Researcher: The target is a four helix bundle protein from Blastocatellia.

Target sequence: MDKFELEKRTKRFALRIIAFAASLPQSKACAVIEYQLVKAGTSVGANYREANRGESRADFSHKIAIVEKECSESQYWLELCEEAELGNRDQRRWLLQESGELLAIFTSVGRSTKANRVRA

Starting binder: QDLERELTPEEAEEYKKRVVSWFSVGAKETGKEDKVPEFFQALQPARTAEEIAETAIEHLQKL

The predicted pose of the binder on its target:
């Protein structure tokens, strides 16, 4: 998967996160969950795009670590929604699956980047 | 669903309200409440869920 395809994939993830959050019940408790999920979910693609715009391997590695963190945080909030049965089940399950796949991808990217930095 | 479908005015108003509320939480956290009116204005031309979400992504990144 090239970097442009992954940028598109992470954007799709962000758009679907926002749509899902907008479907949650309107309450003060859900508003906090919505904001945190949206913040984490949209930060995945934003930081990945910034990583690709950086000029050093150290900057790229740093940004990828942030992307990994945001994937993991998105996963946490989605798991909370799953356990609380909040929102549309099919949308939630798609997002949970995708967050795990993105986390695995970025974990692999991060490991490869750190290995290349050490050798270079 | 279909994020590119043109929303009715009622659907768009509801979606825009939701994203403004999220942005307001973030603006308060970062001390940038003065950015809320700017975000509200940027949302006005959006007519699809995708357009509303893209605007939200752009502005949330600046907080």
């Amino acid at each position: 998967m090239d970097k442009f395809e992954l940028e598109k994939r992470t954007k799709r993830f962000a758009l679907r996160i926002i749509a899902f959050a907008a479907s949650l019940p309107q309450s003060k408790a859900c508003a906090v969950i919505e904001y945190q999920l949206v913040k984490a979910g949209t930060s995945v693609g934003a930081n990945y795009r910034e990583a690709n715009r950086g000029e050093s391997r150290a900057d790229f590695s740093h940004k990828i670590a942030i992307v990994e963190k945001e994937c993991s945080e998105s996963q946490y909030w989605l798991e909370l929604c799953e356990e609380a049965e909040l929102g549309n089940r099919d949308q939630r399950r798609w997002l949970l699956q995708e967050s795990g796949e993105l986390l695995a991808i970025f974990t692999s990217v991060g490991r490869s980047t750190k290995a290349n930095r050490v050798r270079a | 669903q279909d994020l590119e479908r043109e929303l009715t005015p009622e659907e768009a108003e509801e979606y825009k309200k939701r994203v403004v509320s999220w942005f307001s939480v973030g603006a308060k956290e970062t001390g940038k409440e003065d950015k809320v009116p700017e975000f509200f204005q940027a949302l006005q031309p959006a007519r699809t869920a995708e357009e509303i979400a893209e605007t939200a992504i752009e502005h949330l990144q600046k907080l």

Modeller: All structures and binding effects here are computed predictions, so experiments might show something different.

Researcher: What does Arg18→Phe + Trp22→Tyr do in the binder's first helix? Arg18 hydrogen-bonds to the backbone of target Ala21, Ala22 and Leu24 and forms a salt bridge with Glu34. Trp22 lies against target Ile18, Ala21, Ala22 and Val38 and hydrogen-bonds to Glu34.

Modeller: The variant is a far poorer predicted binder, with no reliable placement on the target. Phenylalanine cannot make arginine's polar bonds and tyrosine covers less surface than tryptophan, so either could be responsible.

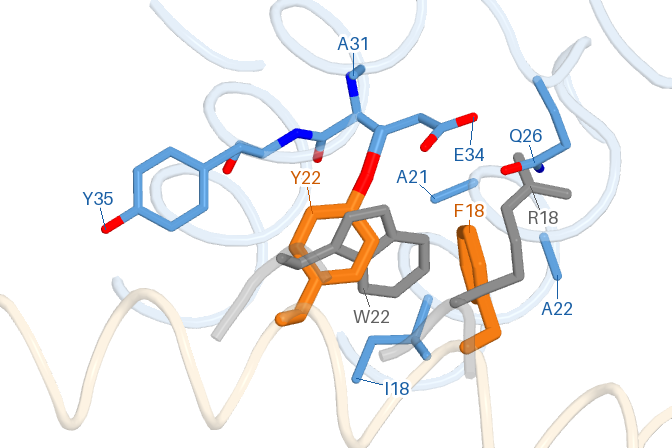
Arg18→Phe + Trp22→Tyr, with old side chains gray, new ones orange and target residues, including Ile18, Ala22 and Glu34, blue. These views use one predicted model apiece and draw its polar contacts as dashes; only those that persist from model to model count as bonds in the text.

Researcher: And Tyr15→Met + Trp22→Arg? Binder Tyr15 shares target Ile18 and Ala22 with the tryptophan.

Modeller: The modelled interaction gets much weaker, and the binder's position is uncertain. A charge may suit this largely nonpolar patch badly, though two aromatic rings are lost together.

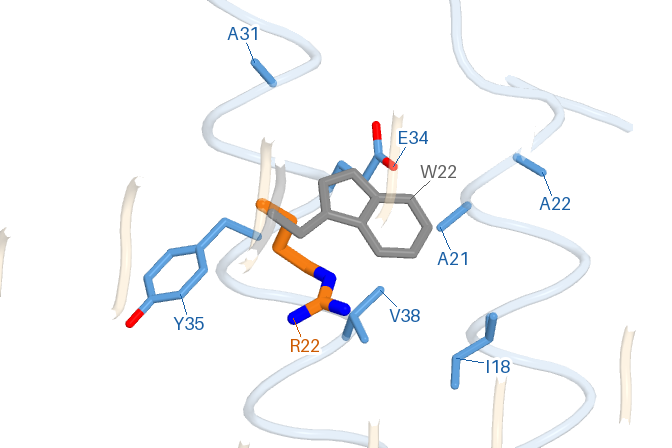
Trp22→Arg beside target Ile18, Glu34 and Val38.

Researcher: What about Glu14→Ala + Val19→Met, also in the first helix? Glu14 only grazes target Gln26, and Val19 has no lasting contact.

Modeller: This is a better predicted binder and becomes the parent. Met19 reaches target Ile18, while binder Tyr15 loses that contact. The longer nonpolar side chain may help, as may alanine's preference for helices, but their effects are not separated.

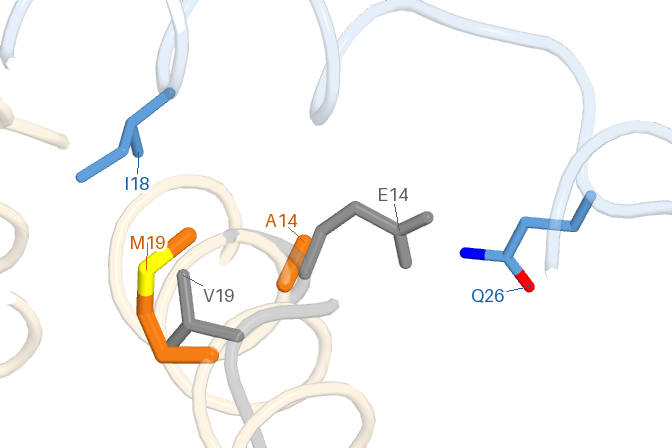
Glu14→Ala + Val19→Met with target Ile18 and Gln26.

Researcher: In the binder's third helix, Ile57 touches target Ile18 and Thr42. How does Ile57→Leu fare?

Modeller: It is a much poorer predicted binder than the parent. Leu57 keeps target Thr42 but loses Ile18, although binder Ala53 picks up target Leu15. The two side chains are isomers, so the position of the branch probably matters.

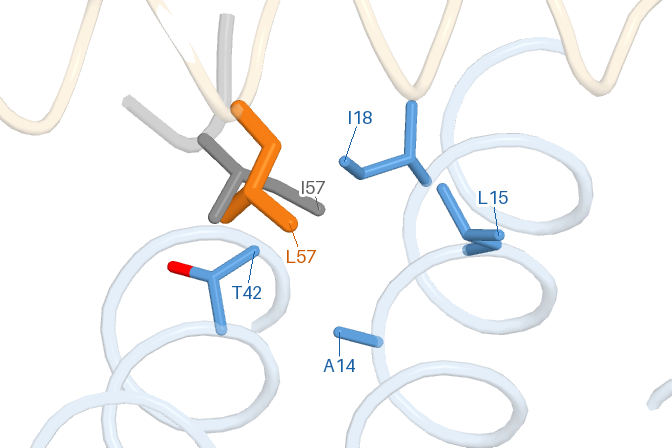
Ile57→Leu near target Leu15, Ile18 and Thr42.

Researcher: What happens with Arg18→Glu, at the residue that bonds to the target's backbone and pairs with its Glu34?

Modeller: The modelled interaction gets stronger, making this the parent. Glu18 rests against target Ala22 and Glu34, with the hydrogen bonds gone and two negative charges close together, which does not explain the gain. Shifts elsewhere may compensate: binder Leu3, Met19 and Trp22 gain target Leu15, Ala22 and Ala31 respectively, though Trp22 loses Ala21, Ala22 and its hydrogen bond to Glu34.

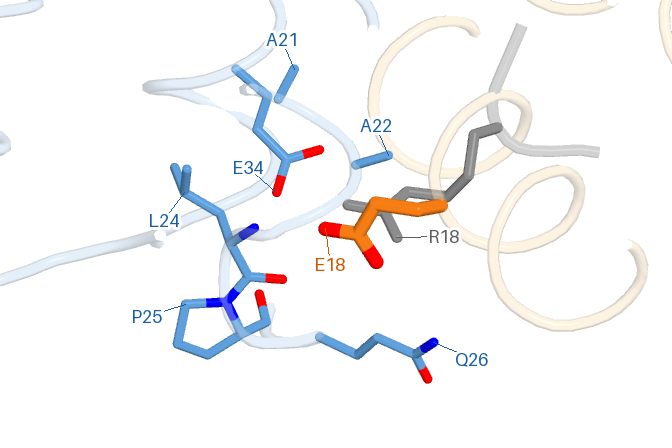
Arg18→Glu beside target Ala22, Gln26 and Glu34.

Researcher: Phe39, in the binder's second helix, has no persistent contact with the target. What comes of Phe39→Leu?

Modeller: A much weaker modelled interaction. Leu39 makes no regular contact either, so the effect is probably indirect, through the packing of the binder's helices. Binder Met19 and Trp22 lose target Ala22 and Ala31 respectively, although binder Glu50 gains a salt bridge to target Lys11.

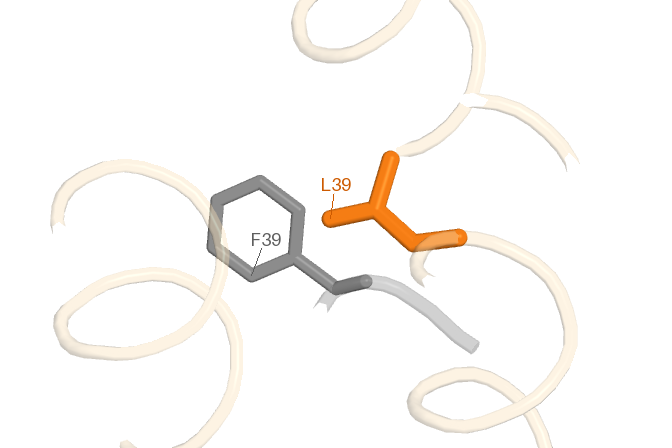
Phe39→Leu, with no target residue close enough to draw.

Researcher: How about Glu18→Arg + Asp34→Glu? Glu18 touches target Ala22 and Glu34, while the binder's own Asp34, in its second helix, has no regular target partner.

Modeller: That gives a poorer predicted binder. Arg18 recovers its backbone bonds and salt bridge, but binder Met19 loses target Ala22, and binder Trp22 and Val25 both leave target Ala31. That lost packing may outweigh the polar bonds, or Asp34→Glu may carry its own cost.

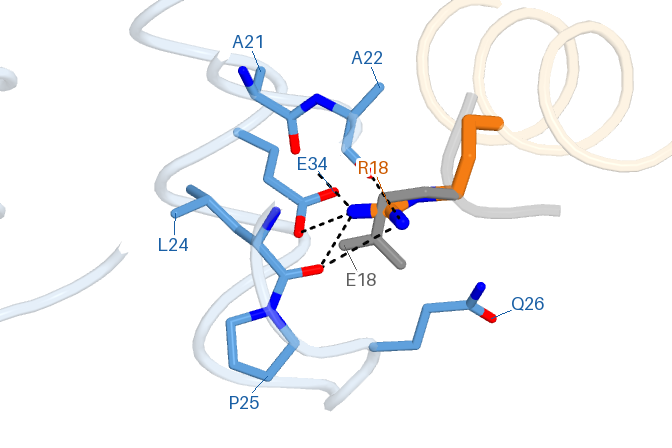
Glu18→Arg with target Ala21, Ala22, Leu24 and Glu34.

Researcher: Suppose the mutations are Glu18→Arg + Met19→Val + Asp34→Glu. In the parent, Met19 covers target Ile18 and Ala22.

Modeller: Then the modelled interaction gets far weaker. Arg18 again pairs with target Glu34, but Val19 holds neither of methionine's partners. Only Met19→Val distinguishes this from the previous variant, so the larger drop suggests that methionine's reach helps in this setting.

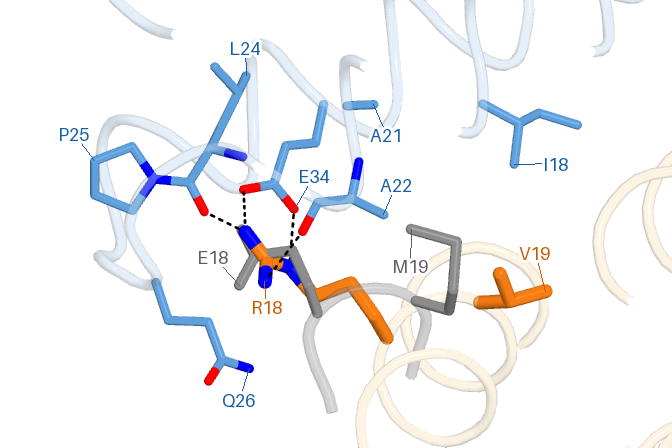
Glu18→Arg + Met19→Val near target Ile18, Ala22 and Glu34.

Researcher: Binder Trp22 now sits against target Ala31, Glu34, Tyr35 and Val38. What does Trp22→Phe do alone?

Modeller: It makes a far poorer predicted binder, without a dependable bound arrangement. Being aromatic is apparently not enough, and spanning this patch probably takes tryptophan's broad double ring.

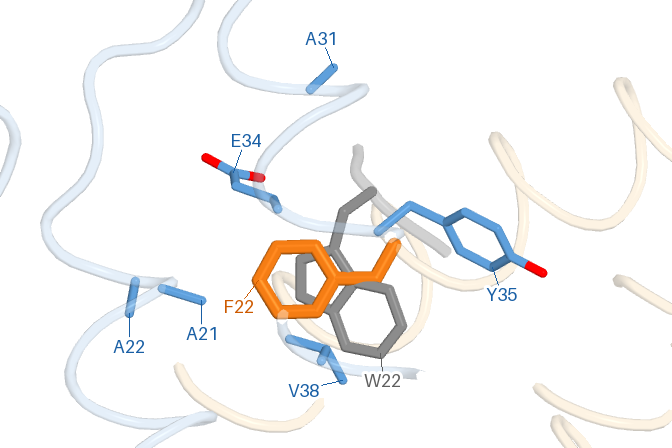
Trp22→Phe among target Ala31, Glu34, Tyr35 and Val38.

Researcher: Next is Gln1→Phe + Glu50→Tyr + Ala53→Ile. Gln1, at the binder's tip, hydrogen-bonds to target Gln91. In the third helix, Glu50 brushes target Leu15, and Ala53 nestles against target Leu15 and Ile18.

Modeller: The modelled interaction is much weaker, and no trustworthy complex emerges. Isoleucine might crowd the space alanine occupies, but the lost hydrogen bond or the new tyrosine could also contribute.

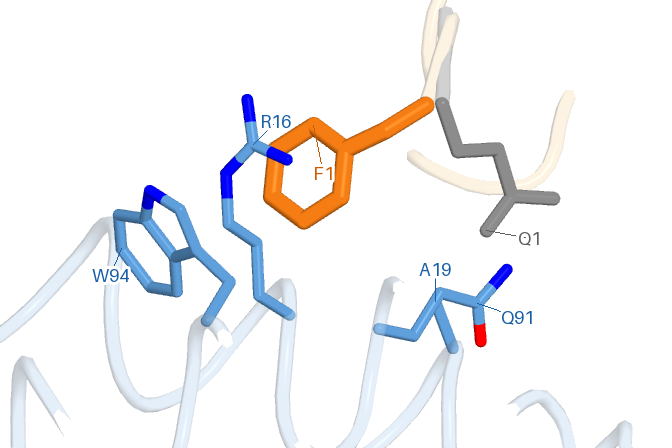
Gln1→Phe laid onto the parent's pose, near target Arg16, Gln91 and Trp94.

Researcher: And Met19→Trp, where methionine meets target Ile18 and Ala22?

Modeller: This is a much poorer predicted binder whose placement is unresolved. A large, rigid ring probably cannot fit a space that accepts flexible methionine or small valine.

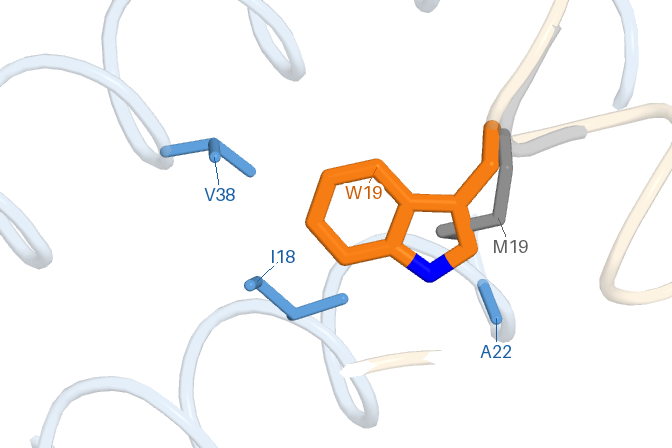
Met19→Trp overlaid on the parent's pose, with target Ile18, Ala22 and Val38.

Researcher: What about Ala53→Val by itself, opposite target Leu15 and Ile18?

Modeller: The modelled interaction weakens sharply, leaving no clear docking position. The helices probably approach too closely here for two extra methyl groups, and valine also favors helices less than alanine does. Both explanations fit the earlier variant containing Ile53.

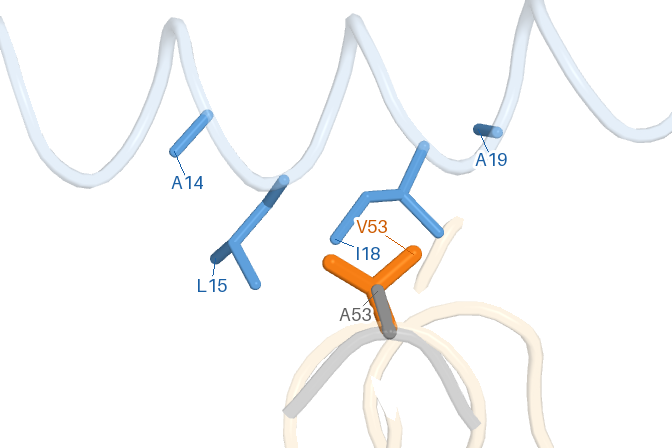
Ala53→Val placed on the parent's pose, beside target Ala14, Leu15, Ile18 and Ala19.

Researcher: Consider Gly26→Phe + Glu29→Ser + Ile57→Phe. In the first helix, Gly26 skims target Tyr35, while Glu29 hydrogen-bonds to that tyrosine and forms a salt bridge with target Lys39. Ile57 touches target Ile18.

Modeller: The result is a far poorer predicted binder that cannot be placed with confidence. Two added rings may crowd the interface, and serine cannot keep the salt bridge, but no single mutation can be blamed.

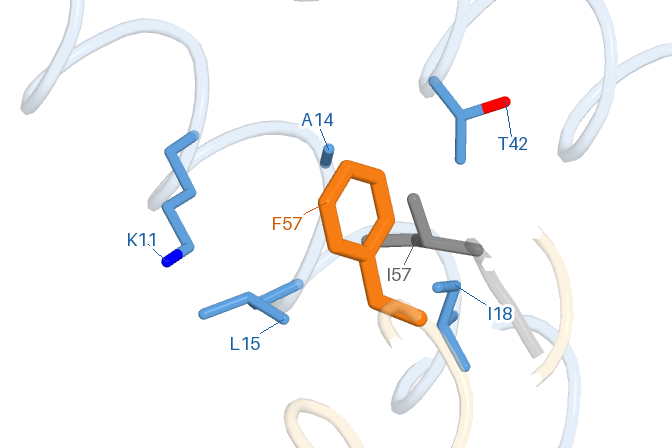
Ile57→Phe near target Lys11, Ile18 and Thr42.

Researcher: How does Ile57→Trp alone affect that contact with target Ile18?

Modeller: The modelled interaction gets much weaker. Trp57 lies against target Lys11 and Thr42 and gives up Ile18. Leucine loses the same contact, suggesting that isoleucine's shape matters more here than added nonpolar area.

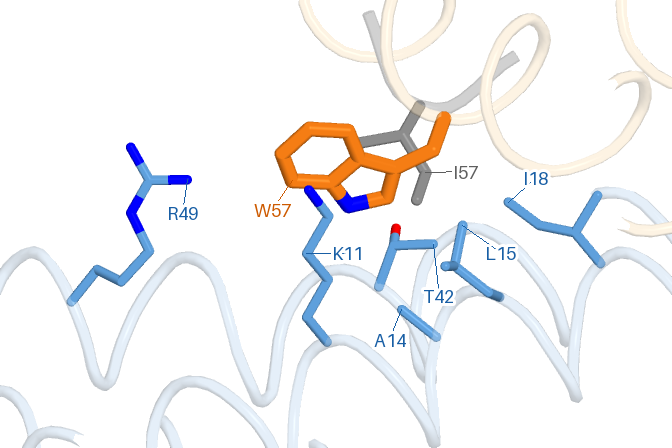
Ile57→Trp with target Lys11, Ile18, Thr42 and Arg49.

Researcher: What follows from Ala14→Glu + Glu18→Arg? Ala14 has only a marginal contact with target Gln26, and Glu18 adjoins target Ala22 and Glu34.

Modeller: A far poorer predicted binder. Glu14 hardly engages the target, and although Arg18 regains its polar bonds, binder Met19 and Trp22 lose target Ala22 and Ala31 respectively. This is the starting binder with only Val19→Met, which hints that Ala14 contributed to the earlier gain.

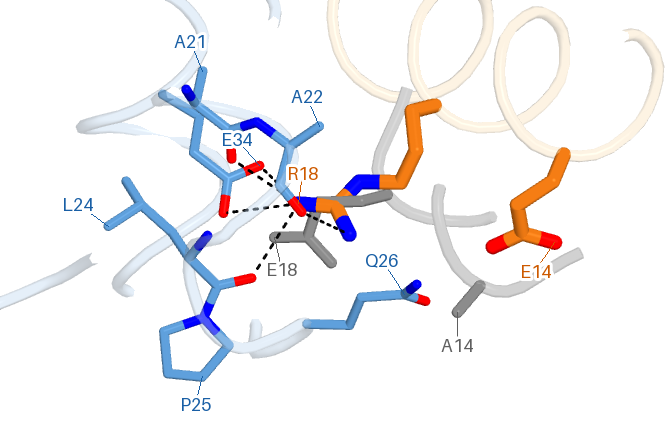
Ala14→Glu + Glu18→Arg beside target Ala22, Gln26 and Glu34.

Researcher: Leu60, in the binder's third helix, leans on target Val38 and Thr42. What does Leu60→Val do?

Modeller: It leaves the modelled interaction far weaker and the bound geometry in doubt. Valine is probably too short to bridge those residues, and it is less suited to a helix.

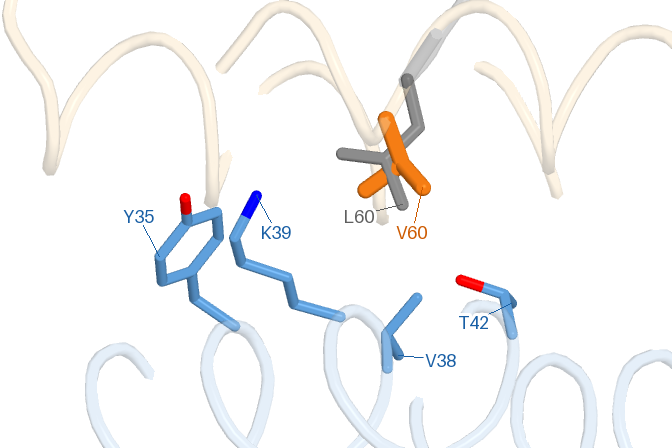
Leu60→Val facing target Tyr35, Val38, Lys39 and Thr42.

Researcher: And Glu29→Trp + Glu50→Asp + Leu60→Gln? On the target, Glu29 engages Tyr35 and Lys39, Glu50 just reaches Leu15, and Leu60 covers Val38 and Thr42.

Modeller: The variant is a much poorer predicted binder, with no settled pose. Losing the salt bridge and putting a polar amide against target Val38 are plausible costs, though neither is isolated.

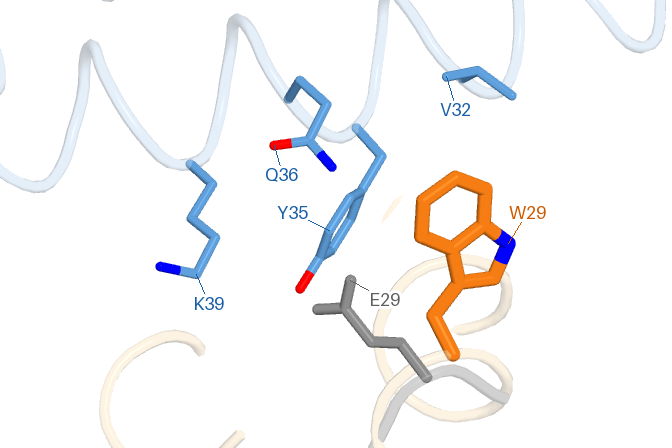
Glu29→Trp near target Val32, Tyr35, Gln36 and Lys39.

Researcher: What about Glu18→Arg + Met19→Val + Phe39→Leu? Glu18 touches target Ala22 and Glu34, Met19 touches target Ile18 and Ala22, and Phe39 has no stable target contact.

Modeller: The modelled interaction gets stronger, and this becomes the parent. Arg18 restores its backbone bonds and salt bridge, Val19 only grazes target Ile18, and Leu39 has no regular target partner. Binder Tyr15 gains a hydrogen bond to the backbone of target Ala19, while binder Trp22 and Glu54 gain target Ile18 and Lys11 respectively.

Each of these mutations appears in an earlier, poorer predicted binder, so their value seems to depend on context. Leu39 may let the helices settle in a way that suits Arg18 and Val19, but the contacts do not establish that.

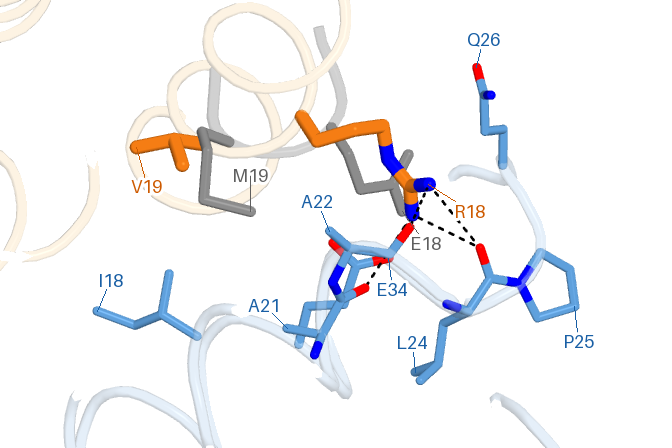
Glu18→Arg + Met19→Val with target Ile18, Ala22, Leu24 and Glu34.

Researcher: Which design is best overall?

Modeller: That last variant, a far better predicted binder than the start, with a confidently modelled interface. Binder positions 18 and 19 have returned to their original residues, so it carries only Glu14→Ala + Phe39→Leu. Neither is a main contact, which suggests that they act through the binder's own structure.

Final sequence: QDLERELTPEEAEAYKKRVVSWFSVGAKETGKEDKVPELFQALQPARTAEEIAETAIEHLQKL

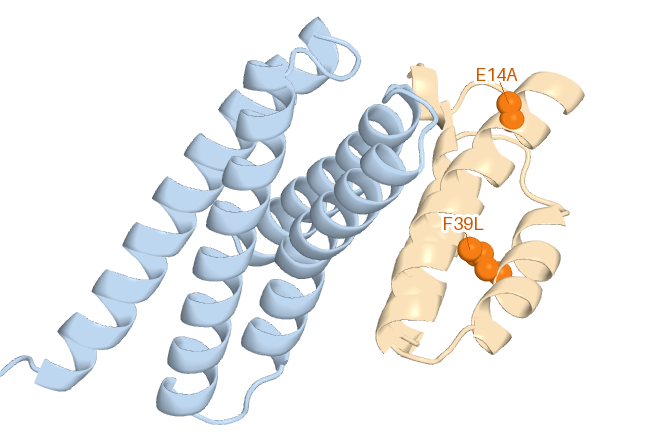
The final complex, with the target pale blue, the binder pale orange and the side chains changed by Glu14→Ala + Phe39→Leu as orange spheres.

Researcher: So what does this target want from a binder?

Modeller: The predictions favor two helices fitted closely to the nonpolar surface around target Ile18 and Val38. On the binder's first helix, that means a broad Trp22 across target Ile18, Glu34, Tyr35 and Val38, flanked by Tyr15 on target Ala19 and Ala22 and by Val25 on target Ala31, Val32 and Tyr35. On the third, it means a small Ala53 against target Ile18, a branched Ile57 between target Ile18 and Thr42, and a Leu60 long enough to reach target Val38 and Thr42.

Polar contacts line the edges. Binder Glu54 pairs with target Lys11, and binder Arg18 bonds to the target's backbone and Glu34, although glutamate is favored at that position alongside binder Met19 and Phe39.

The predictions argue against shrinking binder Trp22 or Leu60, enlarging Ala53, reshaping Ile57 or putting tryptophan at position 19. They favor keeping that central fit and judging supporting residues in combination, with Ala14, Arg18, Val19 and Leu39 the best set here.